# Fitting a Nanobody to a RelE/ParE Family Toxin

The target is a type II toxin-antitoxin system RelE/ParE family toxin from bacteria.

Target sequence: MPSKKVGLHEAAFAEAQAAYDWYATRNPAAAAAFIDELDHAIEQIGMFPDTGPSHLSGTRRYVMRRFPFTVIYRERERTIEIVAVAHARRRPGYWKERLKH

Starting nanobody, with residues numbered sequentially along the chain: QVQLQESGGGLVQAGGSLRLSCAASGRTLSITVIGWFRQAPGKEREFVAAVSWRSGKTYYADSVKGRFTISRDNAKNTVFLQMNSLKPEDTAVYYCAGQYGASRVRSPDFYNYWGKGTQVTVSS

Structure prediction before any mutation:
Amino acid sequence: MPSKKVGLHEAAFAEAQAAYDWYATRNPAAAAAFIDELDHAIEQIGMFPDTGPSHLSGTRRYVMRRFPFTVIYRERERTIEIVAVAHARRRPGYWKERLKH
Amino acid sequence: QVQLQESGGGLVQAGGSLRLSCAASGRTLSITVIGWFRQAPGKEREFVAAVSWRSGKTYYADSVKGRFTISRDNAKNTVFLQMNSLKPEDTAVYYCAGQYGASRVRSPDFYNYWGKGTQVTVSS
């Protein structure tokens, strides 16, 4: 099946970085596992974007299994955009402003 | 976000060898494939080789198979391209590139970040 280029919104990149840094200062093994699982999620989203459940405002989600984060993404004509790496404690939809561009 | 910097280019005689390095500055978070591309004057940028961070799987253009070897550092911040048995047609600017997702590793359009390039010149 044809796949689309994956991109990360700047804020989603910052969220992933912050999560990694948090784990790295507490448990390096957890930080490594977080990155492994996030990279796997991004690969799956890129290869199979239609398999994620529908979410708010026309997005889809990929729930990380071992960490309290959900990868929020949307499919565009030529790309798949990762809009957020959302911690479970954040308000649903806090990232909606990122969709306006 | 991610900066990629190539080094190791230069002038070499045909039959010689060079080793290129690609260093990722900052974090390489969520970049899943690092690839090498090259561009000769008057030609389009072409795929050379790529490696997946997660699996270590390698990919090569047919024109370089058996001569070039891509590898990654255990620290996961540096990728190398060992170029042996160099030919004049290998002369080009070589670019390191990174992509999310690991899709279409041979297509430059799928790469999100690019280095500035390093010149490789192979004299006959």

Every structure here is predicted, and every effect on binding is likewise a computed judgment, drawn from how a structure prediction model rates the interface, not a laboratory measurement.

## CDR1 and the Tip of CDR3

The first design modeled is R27G/G101H, and it appears to impair binding to the target severely. In the starting nanobody, Arg27 in CDR1 lies against the target's Gln17, while Gly101 in CDR3 makes only slight contact with the target's Val6, Ile42 and Glu43. With both swaps in place, the model no longer settles on a reliable way for the two proteins to dock. Glycine has no side chain with which to replace arginine's contact, which may contribute, but the histidine arrives at the same time and the two effects cannot be separated. The starting nanobody remains the best design so far.

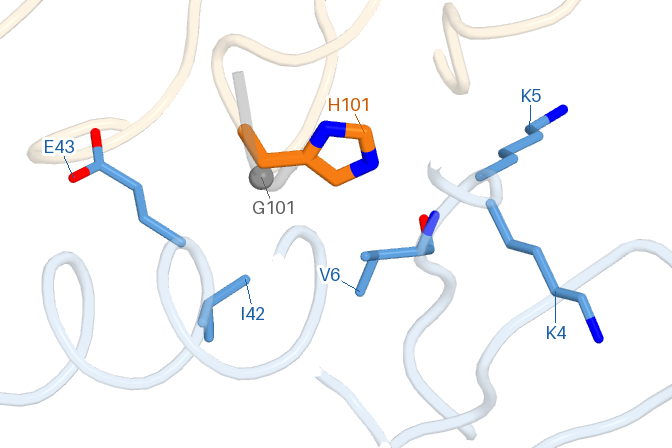
G101H beside the target's Lys4, Lys5, Val6, Ile42 and Glu43, with the old side chain gray, the new one orange and the target's residues blue. Dashes in these pictures mark polar contacts in a single prediction; the text goes by what most predictions agree on, which may be fewer bonds.

R27G/D109E against the best design so far: the predicted advantage goes to the best design so far, by a wide margin. Arg27 again gives up its place against the target's Gln17. Asp109, in CDR3, only grazes the target's Lys5, and glutamate keeps the same negative charge on a slightly longer side chain. The docking is once more uncertain. R27G is common to both failed pairs, which casts suspicion on it, though neither pair tests it alone. Nothing is carried forward.

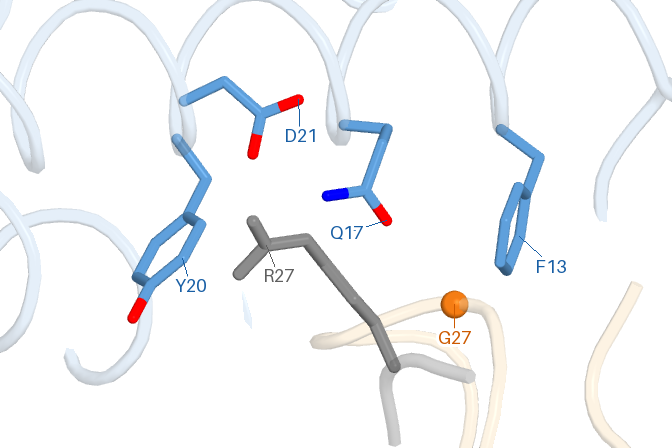
R27G, laid onto the earlier design's pose, near the target's Phe13, Gln17, Tyr20 and Asp21.

The binder with T32F is predicted to be a much weaker hit than the best design so far. Thr32 sits in CDR1 and rests against the target's Asp39. Phenylalanine puts a large aromatic ring where a small side chain had been, and the model loses confidence in how the partners fit together. The ring's bulk is a plausible cause. Thr32 stays.

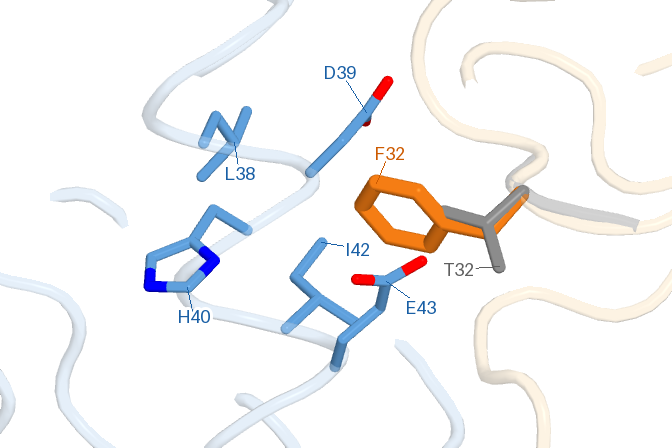
T32F, laid onto the earlier design's pose, near the target's Leu38, Asp39, His40, Ile42 and Glu43.

## CDR2 and the Middle of CDR3

Effect on affinity of S52K: none expected. Ser52, in CDR2, has no lasting contact with the target. Lysine in its place forms a salt bridge with the target's Glu43, a natural pairing of opposite charges. Elsewhere, Arg27 exchanges its contact with Gln17 for a salt bridge to the target's Glu10, and Leu29 and Ser30 now meet the target's Phe13. On the other side of the ledger, Arg54 loses its salt bridge with the target's Asp36, and Val2 leaves Phe13. These gains and losses may roughly cancel. The swap is not carried forward.

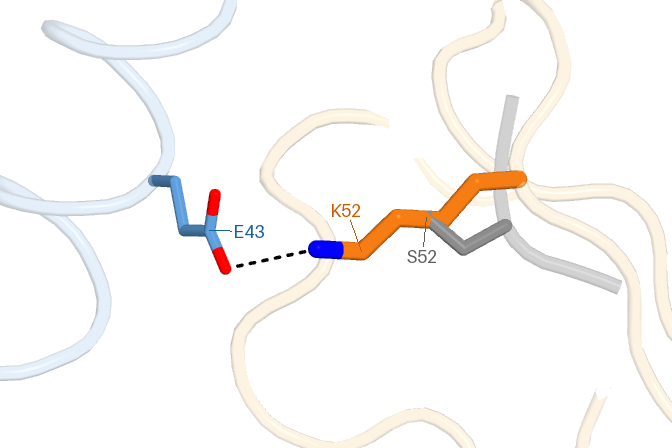
S52K and the target's Glu43.

Next comes S103T, and it appears to impair binding to the target badly. Ser103, in CDR3, makes a hydrogen bond to the target's Ser3. Threonine keeps the hydroxyl group and adds only a methyl, yet the model cannot place the new design with any certainty. Since the capacity for hydrogen bonding is retained, the contacts offer no clear explanation. Ser103 stays.

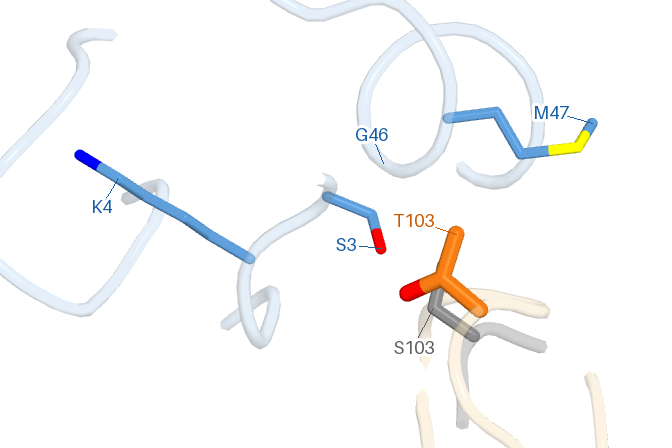
S103T near the target's Ser3, Lys4, Gly46 and Met47.

## The Helical Face and the Loops Around It

S30L against the best design so far: a large predicted advantage to the new design. In the starting nanobody, the backbone of Ser30 in CDR1 hydrogen-bonds to the target's Asp39. Leucine gives up that bond and instead lies against the target's Phe13, Leu38 and Ile42. A greasy side chain meeting greasy neighbors is the likely reason. The surroundings shift as well: Arg27 leaves Gln17 for a salt bridge with the target's Glu10, Leu29 reaches Phe13 but leaves Ala16, Asn112 touches the target's Lys5, and Val2 loses Phe13. S30L is carried forward, and the nanobody bearing it is now the best design so far.

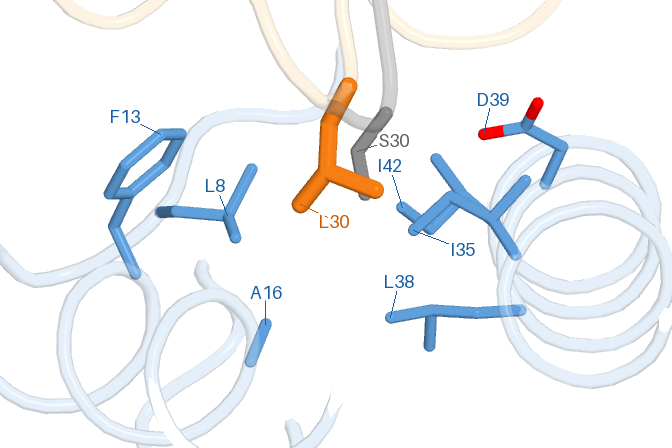
S30L among the target's Leu8, Phe13, Ala16, Ile35, Leu38, Asp39 and Ile42.

The binder with S103V/R104G is predicted to be a stronger hit than the best design so far. With Leu30 in place, Ser103 only skims the target's Glu43, Gly46 and Met47, while Arg104 hydrogen-bonds to the target's Ser3. Valine makes firmer contact with Gly46 and Met47, and Gly104 has no lasting contact at all. The nonpolar contact with Met47 may outweigh the lost hydrogen bond, but the swaps came together, so neither can claim the improvement. Both are carried forward alongside S30L.

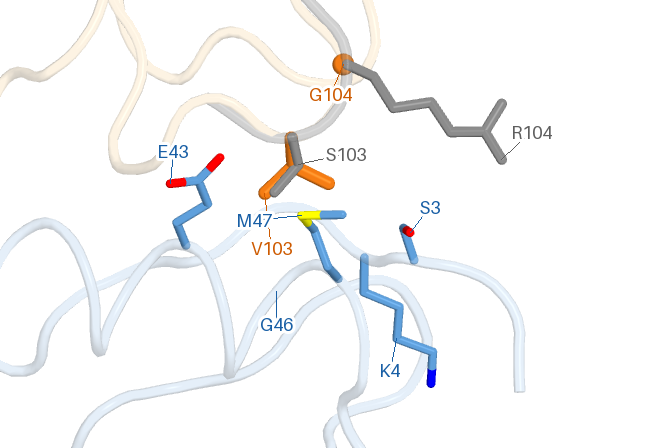
S103V/R104G near the target's Ser3, Lys4, Glu43, Gly46 and Met47.

Effect on affinity of T32F/V103S: strongly detrimental, by prediction. This time the model still offers a usable pose. Phe32 lies against the target's Asp39, where Thr32 had made only light contact, and Ser103 falls back to a faint touch on Glu43, Gly46 and Met47. More contact at position 32 therefore does not rescue the design. The ring's bulk remains a reasonable suspect, since T32F alone also did badly in the starting nanobody, but the weakened contact at 103 may share the blame. Thr32 and Val103 stay.

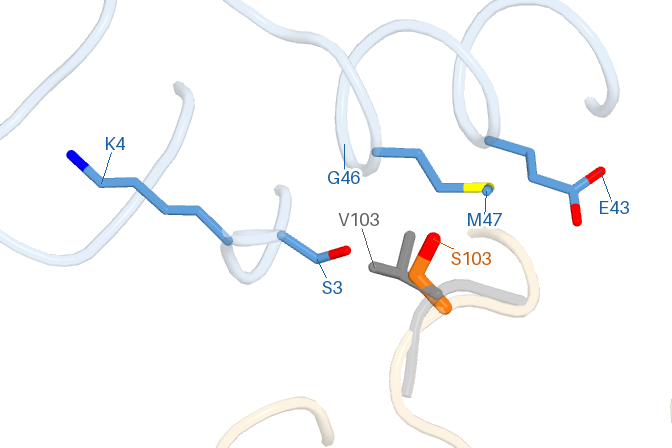
V103S near the target's Ser3, Lys4, Glu43, Gly46 and Met47.

Now the design is A102V, and it appears to impair binding to the target, though not drastically. Ala102, in CDR3, lightly touches the target's Glu43, and so does the valine that replaces it. Thr32 even settles more firmly against the target's Asp39. Nothing in these contacts accounts for the predicted loss. Ala102 stays.

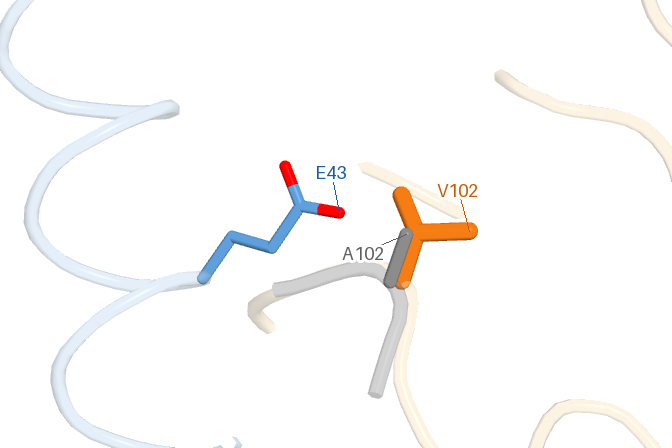
A102V and the target's Glu43.

L30I against the best design so far: a plain predicted advantage to the best design so far. Leu30 lies against the target's Phe13, Leu38 and Ile42. Isoleucine keeps Phe13 and Ile42 but trades Leu38 for Leu8. Both side chains are nonpolar and equal in atom count, so the difference probably lies in their shape rather than in how greasy they are. Leu30 stays.

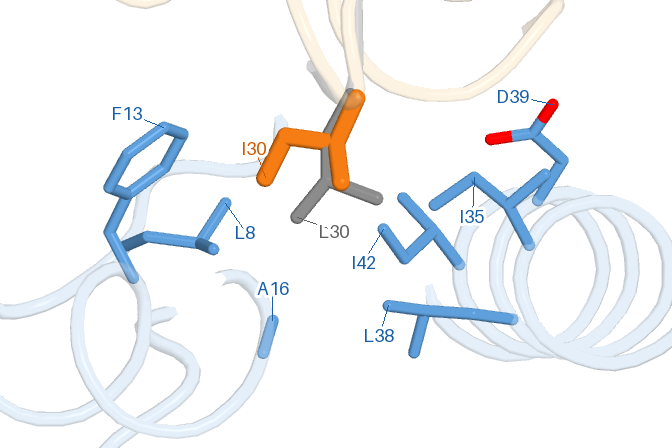
L30I among the target's Leu8, Phe13, Ala16, Ile35, Leu38, Asp39 and Ile42.

## The Arginine of CDR2

The binder with R54Y is predicted to be a far weaker hit than the best design so far. Arg54, in CDR2, now forms a salt bridge with the target's Asp39 and also rests against Asp39 and Ile35. Tyrosine is uncharged and cannot form that salt bridge, which may be part of the problem. The model finds no arrangement it can trust for this design. Arg54 stays.

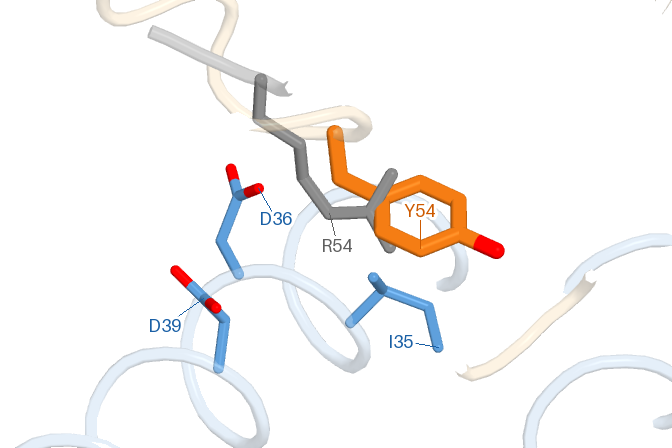
R54Y near the target's Ile35, Asp36 and Asp39.

Effect on affinity of R54K: strongly detrimental, by prediction. Here the positive charge is preserved, so the salt bridge to the target's Asp39 might seem safe. Yet the predicted docking is again unreliable. Charge alone is evidently not enough for the model. Arginine's larger charged group may matter, since this residue both pairs with Asp39 and lies against Ile35. Arg54 stays.

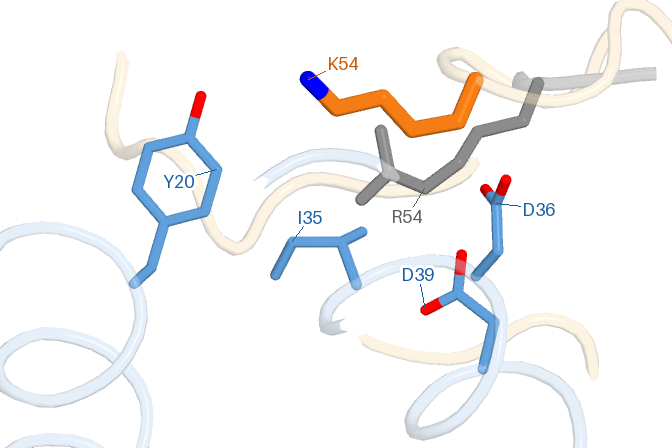
R54K near the target's Tyr20, Ile35, Asp36 and Asp39.

## CDR3, CDR2 and CDR1 Revisited

With V103I, the modeled change appears to leave binding to the target essentially unaffected. Isoleucine keeps valine's contacts with the target's Gly46 and Met47 and adds Val6, while Leu30 gains contact with the target's Ile35. Both side chains are nonpolar, which probably explains why they are interchangeable here, and the extra contact brings no predicted benefit. The best design so far keeps Val103.

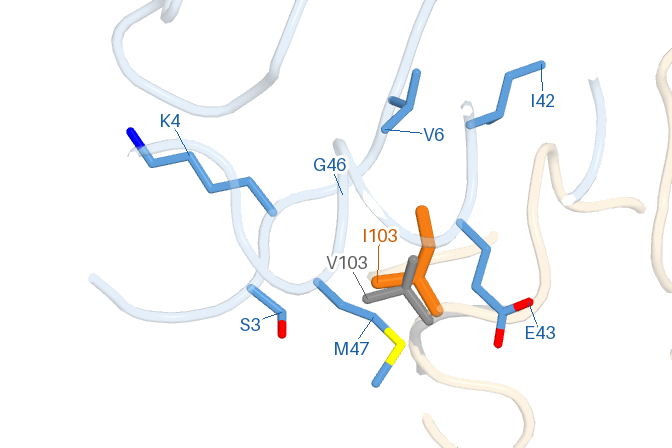
V103I near the target's Ser3, Lys4, Val6, Ile42, Glu43, Gly46 and Met47.

W53R against the best design so far: a predicted advantage to the new design. Trp53 is in CDR2, beside the crucial Arg54, but has no lasting contact with the target. Neither does the arginine that replaces it. The contacts therefore do not explain the improvement, and it would be unwise to read a specific interaction into it. W53R is carried forward, joining S30L, S103V and R104G.

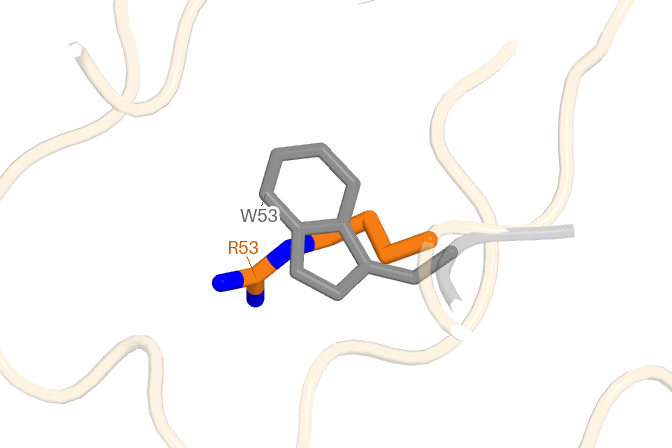
W53R, with no target residue close enough to be drawn.

The binder with T32V is predicted to be a comparable hit to the best design so far. Thr32 lightly touches the target's Asp39, and valine does the same. Valine is close to threonine in size but lacks the hydroxyl, so that group seems dispensable. This fits the earlier suspicion that phenylalanine's bulk, rather than the loss of a polar group, is what causes trouble here. Thr32 stays.

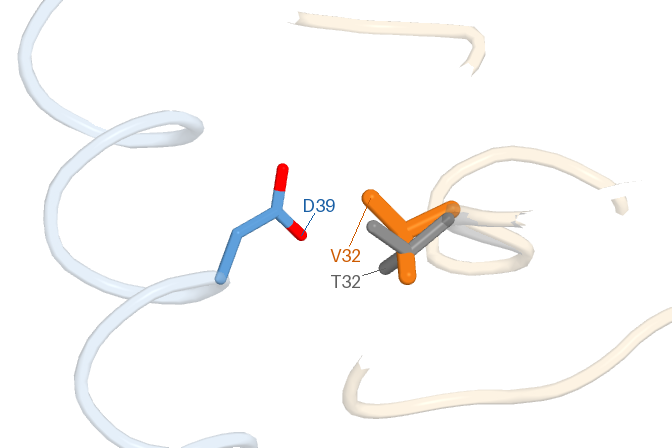
T32V and the target's Asp39.

Effect on affinity of Y111D: strongly detrimental, by prediction. Tyr111, in CDR3, only brushes the target's Lys5. Aspartate carries a charge opposite to that of Lys5, so simple attraction would suggest a gain, but the model can no longer dock the design dependably. So slight a contact does not explain so large a loss. Tyr111 stays.

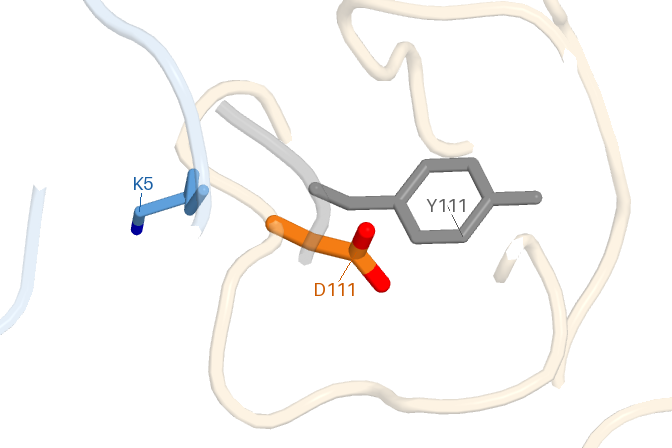
Y111D, laid onto the earlier design's pose, near the target's Lys5.

In L29A/N112R, the modeled pair of swaps appears to impair binding to the target severely. Leu29, in CDR1, lies against the target's Phe13, Gln17, Tyr20 and Ile35. Asn112, in CDR3, touches the target's Lys5, and its side chain hydrogen-bonds to the backbone of Val6. The new design has no dependable pose. Alanine is too small to replace leucine's broad contact, and arginine brings a positive charge close to Lys5, so either swap could do harm. The pair does not show which one matters more. Both original residues stay.

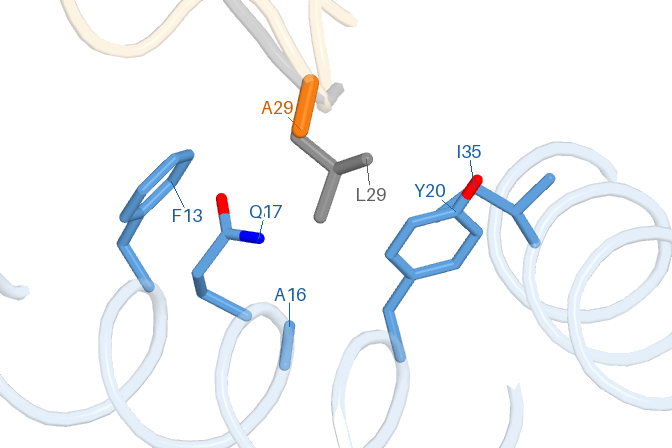
L29A, laid onto the earlier design's pose, near the target's Phe13, Ala16, Gln17, Tyr20 and Ile35.

The best design overall is thus the starting nanobody with S30L/W53R/S103V/R104G, predicted to be a far stronger binder than the start.

Final nanobody sequence: QVQLQESGGGLVQAGGSLRLSCAASGRTLLITVIGWFRQAPGKEREFVAAVSRRSGKTYYADSVKGRFTISRDNAKNTVFLQMNSLKPEDTAVYYCAGQYGAVGVRSPDFYNYWGKGTQVTVSS

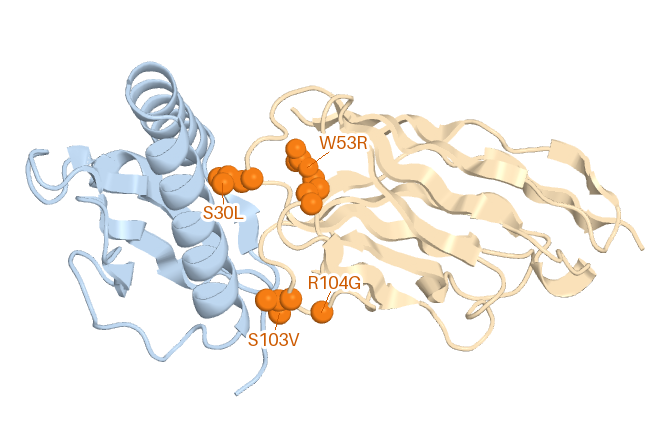
The whole final complex, with the target pale blue, the binder pale orange and the side chains that differ from the start shown as orange spheres.

## What This Target Wants from a Binder

The predictions favor a greasy CDR1 set against the target's helices. Leu30 meets Phe13, Ile35, Leu38 and Ile42, and is preferred to both serine and isoleucine. Leu29 covers Phe13, Gln17, Tyr20 and Ile35; its one replacement, alanine, failed only in company with another swap. Position 32 calls for something small: threonine and valine serve equally well, while phenylalanine is best avoided.

Charge matters around this greasy patch. Arg54, paired with the target's Asp39, tolerates neither tyrosine nor lysine. Arg27, which ends in a salt bridge with Glu10, looks worth keeping, although glycine there was tried only in pairs.

In CDR3, a nonpolar residue at 103 suits Gly46 and Met47, with valine and isoleucine equivalent in the improved design. The benefit of valine over serine was never separated from R104G, and threonine did badly in the starting nanobody. Ala102 is preferred to valine, and Tyr111 to aspartate, for reasons the contacts leave open. Asn112, bonded to the backbone of Val6, and Phe110, resting on Ser3, Lys4 and Lys5, appear to anchor the loop's far end, but Phe110 was never varied and Asn112 only alongside Leu29. Arginine at 53 is favored without a visible cause, so it is a weaker guide for new designs than the contacts at 30 and 54.